# Editing a nanobody against a LytTR-type domain

A glutamate sits on a strand of this target, offering a negative charge amid tyrosines, valines and an isoleucine. The target is an HTH LytTR-type domain-containing protein from Hymenobacter, and the binder is a nanobody of 124 residues. Every structure and every change in binding described here is a prediction, with no measurement behind it.

The target sequence: MKVNKKIVRVNYAELLYIEALSDYSVLVLDKQKLIVYSTLKVLESRLPATQFARVHRSYIVNTKRIDAVEDHILGFGKHEIPVSKSYQEGFYRRLRGA

The starting nanobody: QVQLVESGGSLVQPGGSLRLSCAASGRTSSISNMGWFRQAPGKEREFVAAILLKYGITNYADSAKGRFTLSRDNTKNTVYLQMNSLKPDDTAVYYCAARTKKDYKLRPEDADYWGQGTQVTVSS

Modelled complex:
Amino acid sequence: MKVNKKIVRVNYAELLYIEALSDYSVLVLDKQKLIVYSTLKVLESRLPATQFARVHRSYIVNTKRIDAVEDHILGFGKHEIPVSKSYQEGFYRRLRGA
Amino acid sequence: QVQLVESGGSLVQPGGSLRLSCAASGRTSSISNMGWFRQAPGKEREFVAAILLKYGITNYADSAKGRFTLSRDNTKNTVYLQMNSLKPDDTAVYYCAARTKKDYKLRPEDADYWGQGTQVTVSS
């Protein structure tokens, strides 16, 4: 099927994080960046909750790809993603309980 | 505030190439998107190309696809428009534009900052 996410083949292991901008989101992968015209609310409902977490109004992260955590900032190589206050308690509880 | 300075406009022959530059100064960390518009005599200003500076993702008008390439320097304060296979229809004043909002769309009414323009003339 060519109309859904299967047309844009996304290997979840390669997906680092997603940033919401205005009316679209950017999927940041290891070797490429893809634009999708969808909200984080919609994308969050479609992604495996065991691998992906909303950490900010503007960010969903792949929890299996976090390579550093410091002062509520998540590292993904060169990229730094903030965990906003309202997401911190739930996110860190999940991270420790893994 | 942000200032935009274009350069590189010139007279070229059809089929020629030209590279435009736009340098941003001032509060450049607030810029999320930069791009180029053009306006030919008697026509409306039209979108040419834009780049989302953080991710390097580009978007082109149909008239520019395959011939023009928008890129940025390492500092992300300067963007370049490489124009190849130039045609008389490409003759226009080219304007650099910038936005501070995280918005991929770049329309004339949505730009927060404009340069003064640089003339490109493709003479037969």

Residues are numbered sequentially along each chain, not by an antibody scheme. In the starting model, the binder's Lys54 in CDR2 and Lys102 in CDR3 form salt bridges with that glutamate, Glu19. Binder Tyr55 and Ile57 lie on the target's strands, while CDR3 follows a target loop running from Leu21 to Tyr24. Each design is made from, and compared with, the best one so far, called the parent sequence.

1. What does K54V do in CDR2? The design underperforms the parent sequence in silico. Short, uncharged valine cannot replace the lysine's salt bridge to target Glu19, a likely reason that no reliable binding pose emerges.

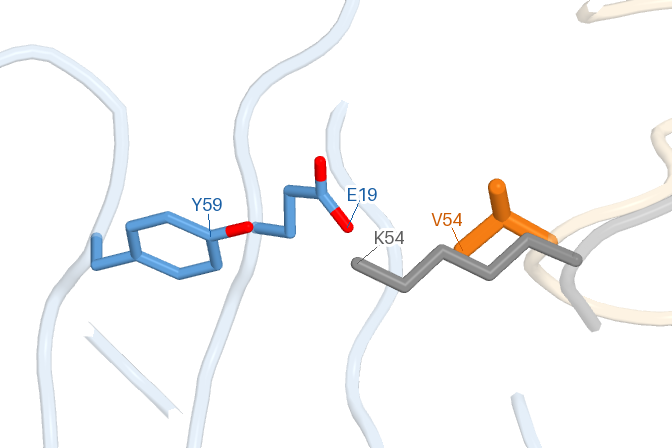
K54V is overlaid on the parent's pose near target Glu19 and Tyr59, with the old side chain gray, the new one orange and target residues blue. Here and below, any dashes link polar atoms that lie close in one sampled model; the discussion ignores those that don't recur across predictions.

2. How do K102R and Y104R fare together in CDR3? In silico, the pair underperforms. Arginine could preserve the charge that Lys102 offers target Glu19, but seems a poor substitute for the Tyr104 ring resting against target Tyr24 and Ile35. The modelled complex is uncertain, and the two effects cannot be separated.

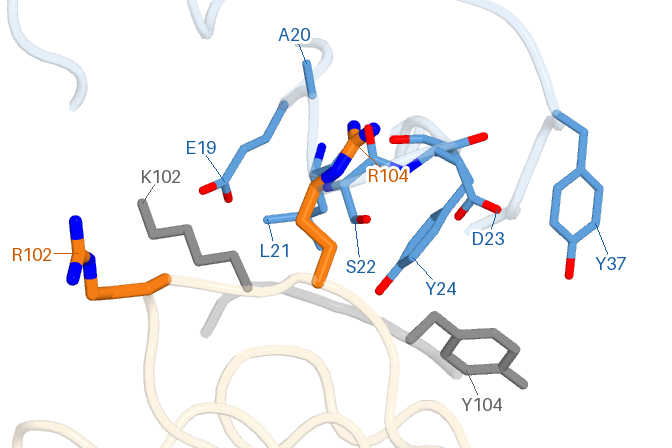
Y104R and K102R are overlaid on the parent's pose beside target Glu19, Ser22 and Tyr24.

3. What happens with Y55V in CDR2? This edit underperforms in silico. Binder Tyr55 hydrogen-bonds to target Tyr17 and Glu19 and lies against Tyr17, Val26, Val28 and Lys33. Valine has neither the hydroxyl nor the broad ring, which may explain why the binder has no clear placement.

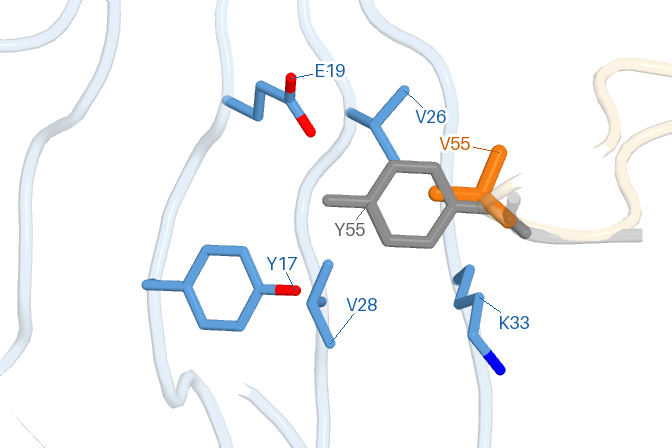
Y55V is shown on the parent's pose among target Tyr17, Glu19, Val26, Val28 and Lys33.

4. What comes of L52R and Y55F in CDR2 with K102Y in CDR3? The combination underperforms in silico, and its pose is unresolved. Binder Leu52 only grazes target Leu21 and Tyr24, and arginine puts a charge there. Phenylalanine keeps the ring at 55 without its hydroxyl, and tyrosine removes the charge at 102, so lost polar bonds to target Glu19 are one plausible cost.

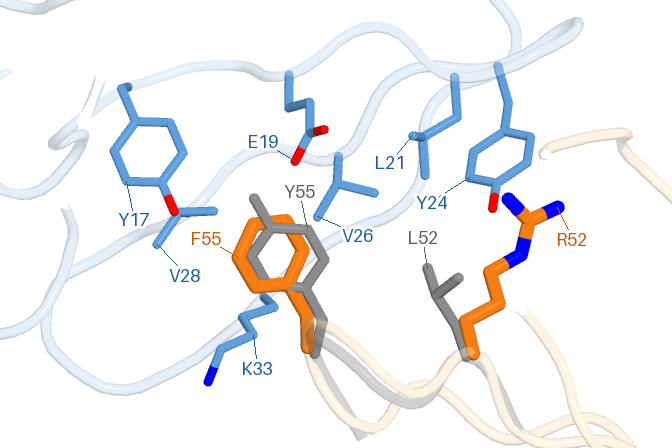
Y55F and L52R are laid onto the parent's pose near target Glu19, Leu21, Tyr24 and Val26.

5. How does a design with Y55E, D103Q and K105F compare? It underperforms the parent sequence in silico, with no dependable pose. In the parent's CDR3, Asp103 leans on target Ser22 and Lys105 has no lasting contact. The likeliest trouble is in CDR2, where an acid replaces the Tyr55 ring beside the target's acidic Glu19, though that edit is not tested alone.

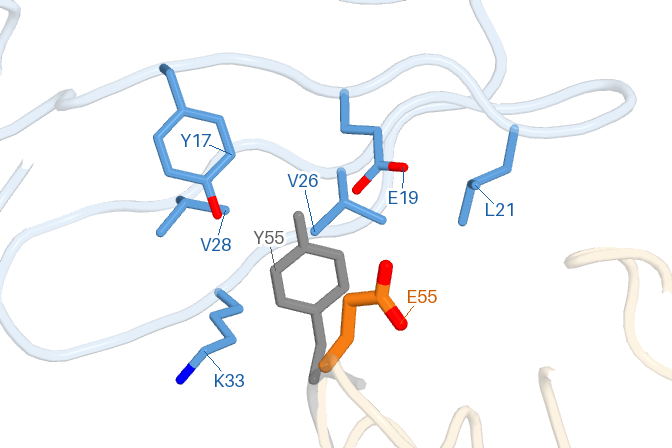
Y55E is placed on the parent's pose near target Tyr17, Glu19, Val26 and Lys33.

6. What about K102N and K105R in CDR3? Together they underperform in silico. Neutral asparagine cannot reproduce the salt bridge from Lys102 to target Glu19, and has less chain to lay against target Leu21. Arginine at 105 apparently does not compensate, but the model is too uncertain to show new contacts.

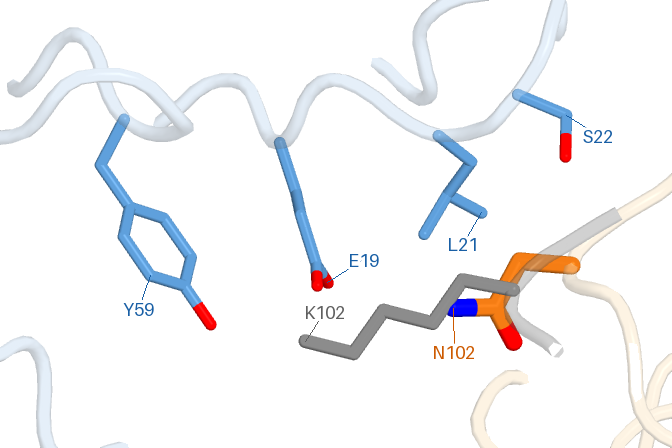
K102N is shown with target Glu19, Leu21, Ser22 and Tyr59.

7. Where do K54Y, Y55N and Y104S lead? They give a design that underperforms in silico and has no settled pose. CDR2 gives up a charge facing target Glu19 and the ring over target Val26 and Val28, while CDR3 gives up the ring against target Tyr24 and Ile35. Any of these losses could contribute.

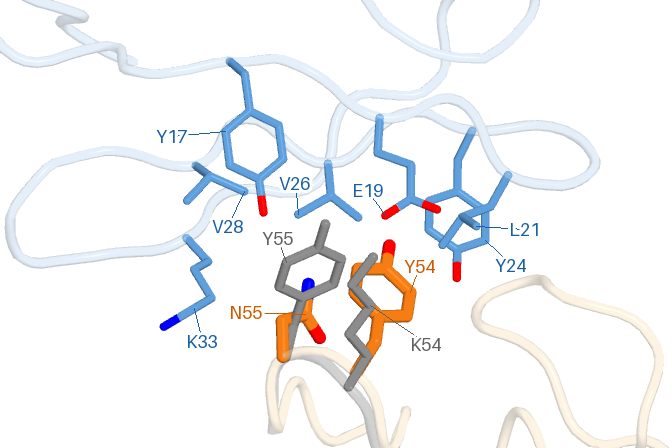
Y55N and K54Y are overlaid on the parent's pose near target Tyr17, Glu19, Val26 and Val28.

8. What is the effect of K102R, D103S and K105Y in CDR3? The design outperforms in silico by a wide margin and becomes the parent sequence. Arg102 keeps the salt bridge to target Glu19 and the backbone pairing with target Ser22, and adds a hydrogen bond to that serine. Ser103 only brushes the target loop, while Tyr105 rests on target Tyr24 and makes a backbone hydrogen bond with Asp23. Binder Tyr104 switches its backbone hydrogen bond from target Tyr24 to Asp23, and binder Lys101 now meets Ser22. CDR3 seems to fit the loop more closely, though no single edit can take the credit.

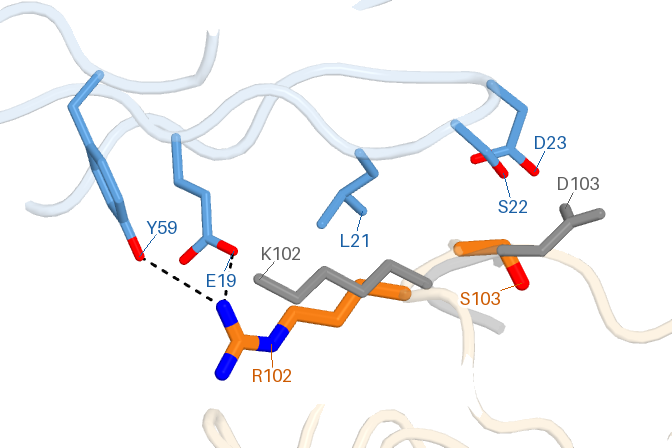
K102R and D103S are shown with target Glu19, Leu21, Ser22 and Asp23.

9. What follows from S32N in CDR1 with R102K and S103D in CDR3? In silico, the design falls far short of the parent sequence. Binder Ser32 has no consistent target contact, and the other edits restore the starting residues facing target Glu19 and Ser22. With no trustworthy pose remaining, Tyr105 looks insufficient to hold the gain in this setting.

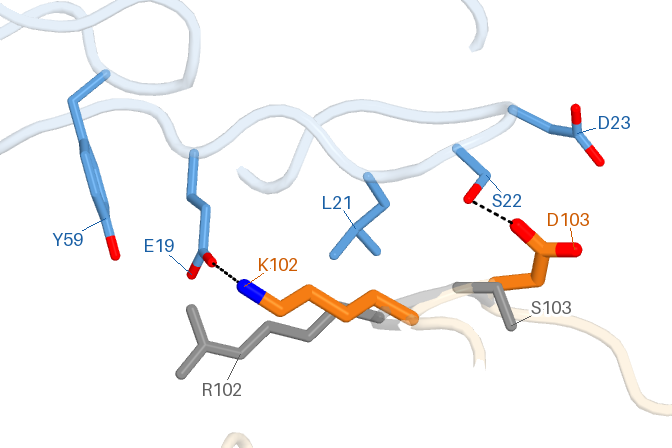
R102K and S103D appear beside target Glu19, Leu21, Ser22 and Asp23.

10. How does Y104V fare by itself? It underperforms heavily in silico, leaving the binder's placement in doubt. This CDR3 tyrosine lies against target Tyr24 and Ile35. Valine is hydrophobic too, so the position probably needs the reach or flat face of the ring.

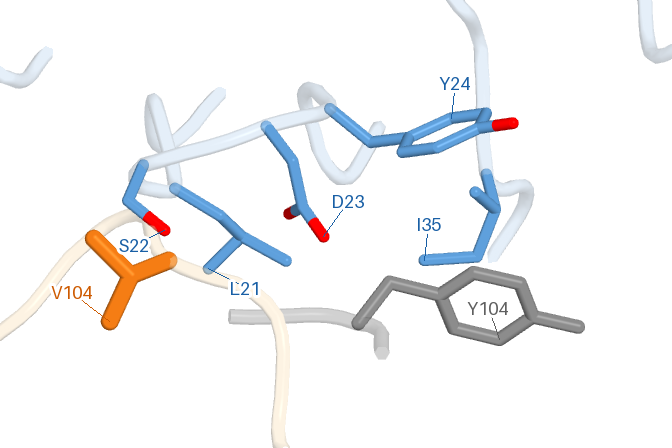
Y104V is laid onto the parent's pose near target Asp23, Tyr24 and Ile35.

11. What do K54S in CDR2 and K101P in CDR3 bring? The pair underperforms by a large margin in silico, without a credible pose. In the parent, Lys54 pairs with target Glu19 and hydrogen-bonds to Tyr59, and serine lacks its charge and length. Proline may also distort CDR3 where Lys101 meets target Ser22.

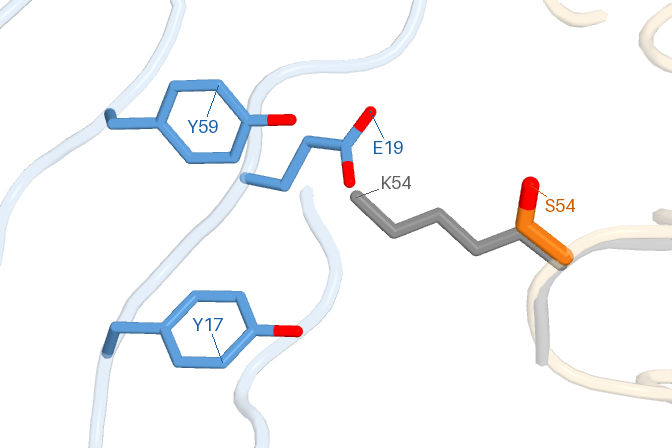
K54S is shown on the parent's pose with target Tyr17, Glu19 and Tyr59.

12. What happens when CDR3 takes S103D, Y105K and R107N? The result strongly underperforms in silico. Asp103 makes no sustained contact, Lys105 merely skims target Ser22 where tyrosine engaged Asp23 and Tyr24, and position 107 stays disengaged. Binder Tyr104 regains its backbone hydrogen bond with target Tyr24, while CDR2 loses contacts with target Leu21, Tyr59 and Tyr17. One reading is that an acid at 103 sits poorly near the target's own Asp23 and shifts the fit.

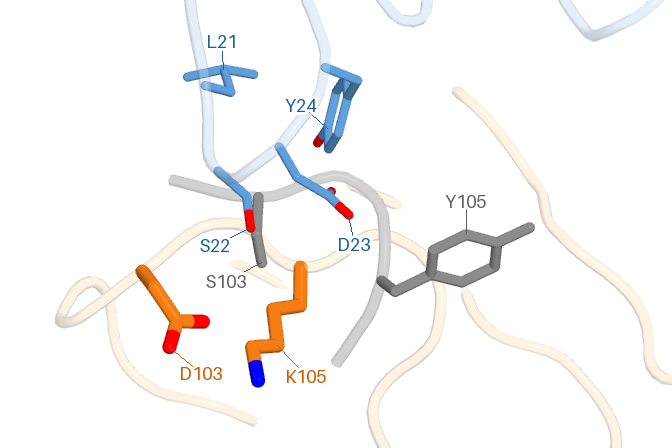
Y105K and S103D are shown along target Leu21, Ser22, Asp23 and Tyr24.

13. How do R102G, S103K and Y105A work out in CDR3? In silico, they underperform by a long way, and the complex is poorly defined. Glycine removes the side chain that pairs with target Glu19, alanine removes the ring on target Tyr24, and lysine adds bulk beside the target loop. Each could plausibly unsettle CDR3.

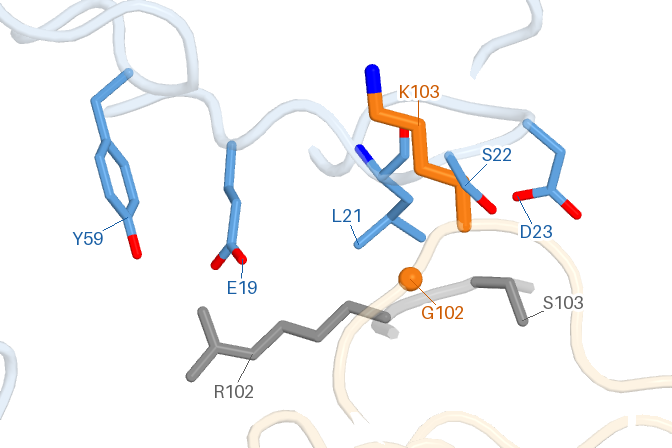
R102G and S103K are overlaid on the parent's pose near target Glu19, Ser22 and Asp23.

14. What comes of S103A with Y105K in CDR3? This design outperforms in silico and is carried forward as the parent sequence. Ala103 touches the target loop as lightly as serine did. Lys105 keeps the backbone hydrogen bond with target Asp23 and the contact with Tyr24, so neither requires a ring. Binder Lys54 loses its bond to target Tyr59 and binder Ile57 leaves target Val26, so the contacts do not explain the gain. Design 12 differs only in having Asp103 and Asn107, which hints that a small, neutral residue at 103 matters.

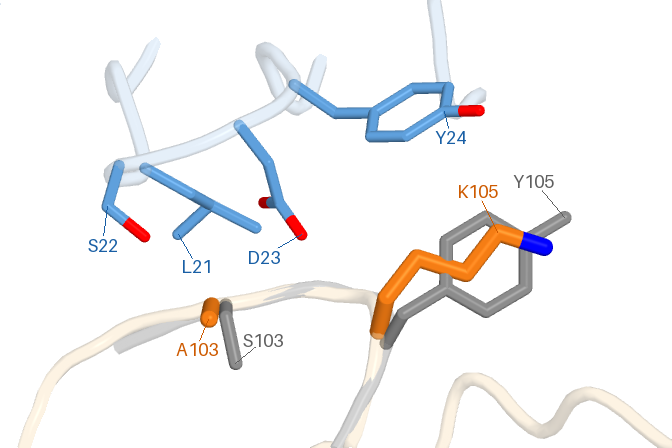
Y105K and S103A appear next to target Leu21, Ser22, Asp23 and Tyr24.

15. What does K101D do in CDR3? The edit sharply underperforms in silico and yields no reliable pose. Lys101 simply rests against target Ser22, a modest contact for so large an effect. The reversed charge may be unwelcome near target Glu19 and Asp23, or it may alter the shape of CDR3.

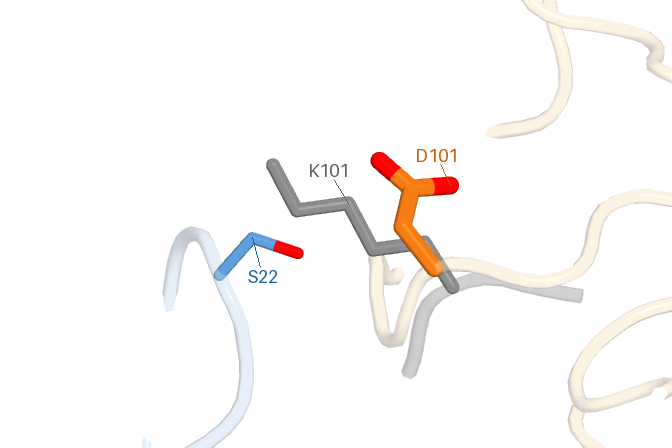
K101D is shown beside target Ser22.

16. How do Y55R and I57R in CDR2 combine with Y104L in CDR3? They greatly underperform the parent sequence in silico, with an uncertain pose. The original residues cover a largely nonpolar stretch of target: Tyr55 on Val26 and Val28, Ile57 on Lys33 and Ile35, and Tyr104 on Tyr24 and Ile35. Arginines probably suit it poorly, especially near the positive Lys33, and leucine lacks an aromatic face.

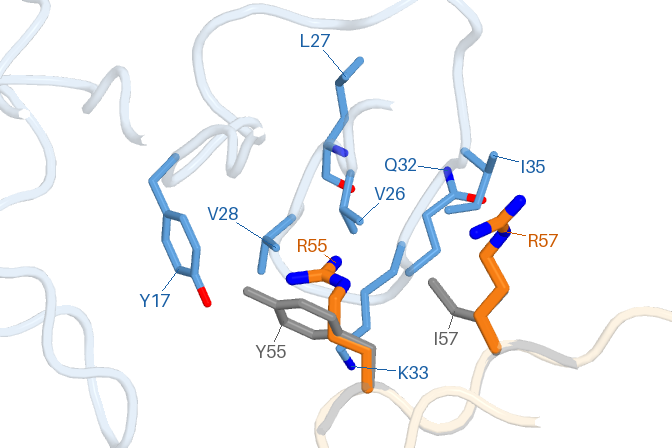
Y55R and I57R are placed on the parent's pose near target Val26, Val28, Lys33 and Ile35.

17. What about K101Q and A103N in CDR3? The design underperforms markedly in silico and cannot be placed with confidence. Glutamine removes the positive charge beside target Ser22, and asparagine enlarges a side chain that just skirts the target loop. Lost charge or crowding could be responsible.

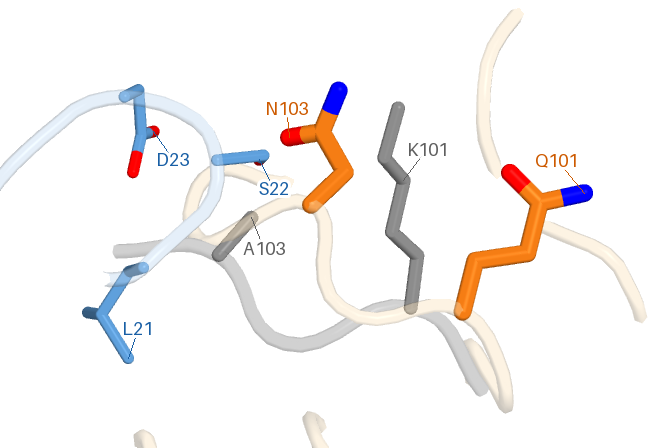
A103N and K101Q are laid onto the parent's pose by target Leu21, Ser22 and Asp23.

18. What happens with L106F in CDR3? It outperforms in silico and becomes the parent sequence. Neither leucine nor phenylalanine holds a contact with the target, so direct interactions do not account for this. Elsewhere, binder Lys54 recovers its hydrogen bond to target Tyr59, and binder Lys101 comes off target Ser22. The larger side chain may act indirectly, by adjusting how CDR3 sits.

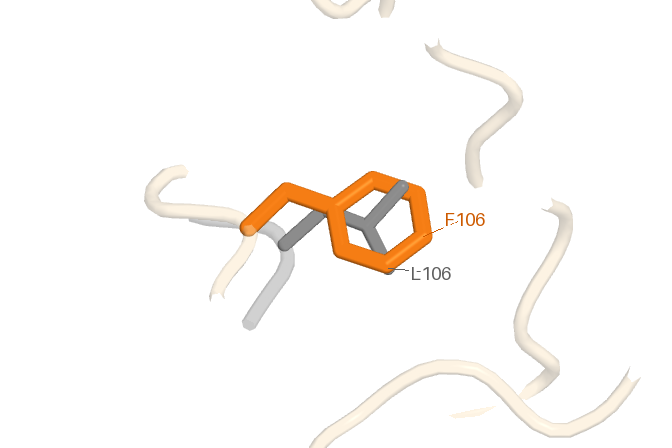
L106F is shown with no target residue close enough to be drawn.

19. Where do R102K and A103E take CDR3? In silico, the pair underperforms severely, and no convincing pose remains. Lysine keeps the charge facing target Glu19 but lacks arginine's broad hydrogen-bonding head, and glutamate brings bulk and negative charge near target Asp23. Either edit, or both, may be at fault.

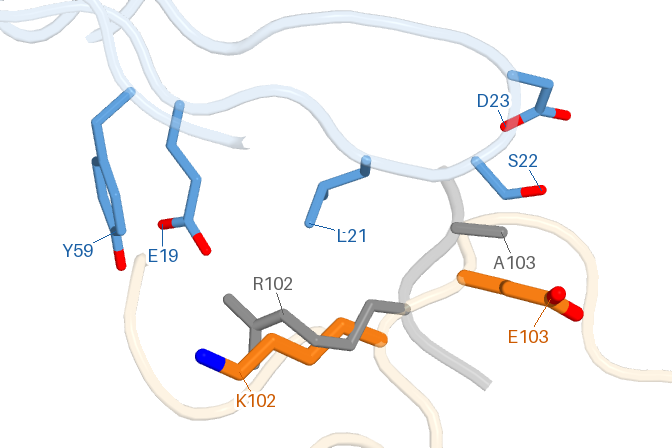
R102K and A103E are shown with target Glu19, Leu21, Ser22 and Asp23.

The best overall is design 18, which differs from the start by K102R, D103A and L106F. It far outperforms the starting nanobody in silico, and its interface is predicted with confidence.

Its sequence: QVQLVESGGSLVQPGGSLRLSCAASGRTSSISNMGWFRQAPGKEREFVAAILLKYGITNYADSAKGRFTLSRDNTKNTVYLQMNSLKPDDTAVYYCAARTKRAYKFRPEDADYWGQGTQVTVSS

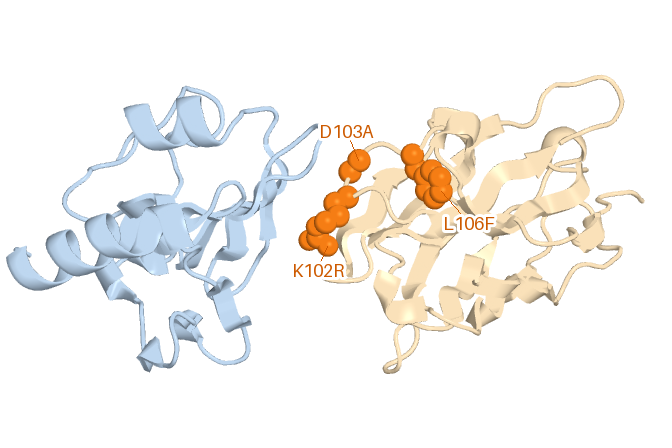
The final complex has the target in pale blue, the binder in pale orange and the side chains changed by K102R, D103A and L106F as orange spheres.

What does this target want from a binder? The predictions favor long, positive side chains around target Glu19. Binder Lys54 supplies one and also reaches target Tyr59, while binder Arg102 supplies another and hydrogen-bonds to target Ser22. Every improved design has Arg102, although its advantage over lysine is never isolated.

Beside those charges, the predictions favor tyrosines at binder positions 55 and 104. The first covers target Val26, Val28 and Lys33 while hydrogen-bonding to Tyr17 and Glu19, and the second lies against target Tyr24 and Ile35. Binder Ile57 adds nonpolar contact with target Lys33 and Ile35.

Along the target loop, the favored CDR3 makes backbone hydrogen bonds with Ser22 and Asp23. It has a small, neutral alanine or serine at 103, lysine or tyrosine at 105 to lie on target Tyr24, and phenylalanine at 106, off the interface. The predictions argue against valine at binder positions 54, 55 or 104 and aspartate at 101. Less directly, since the evidence comes from combined edits, they also argue against removing the charge at 102 or putting an acidic or bulky residue at 103.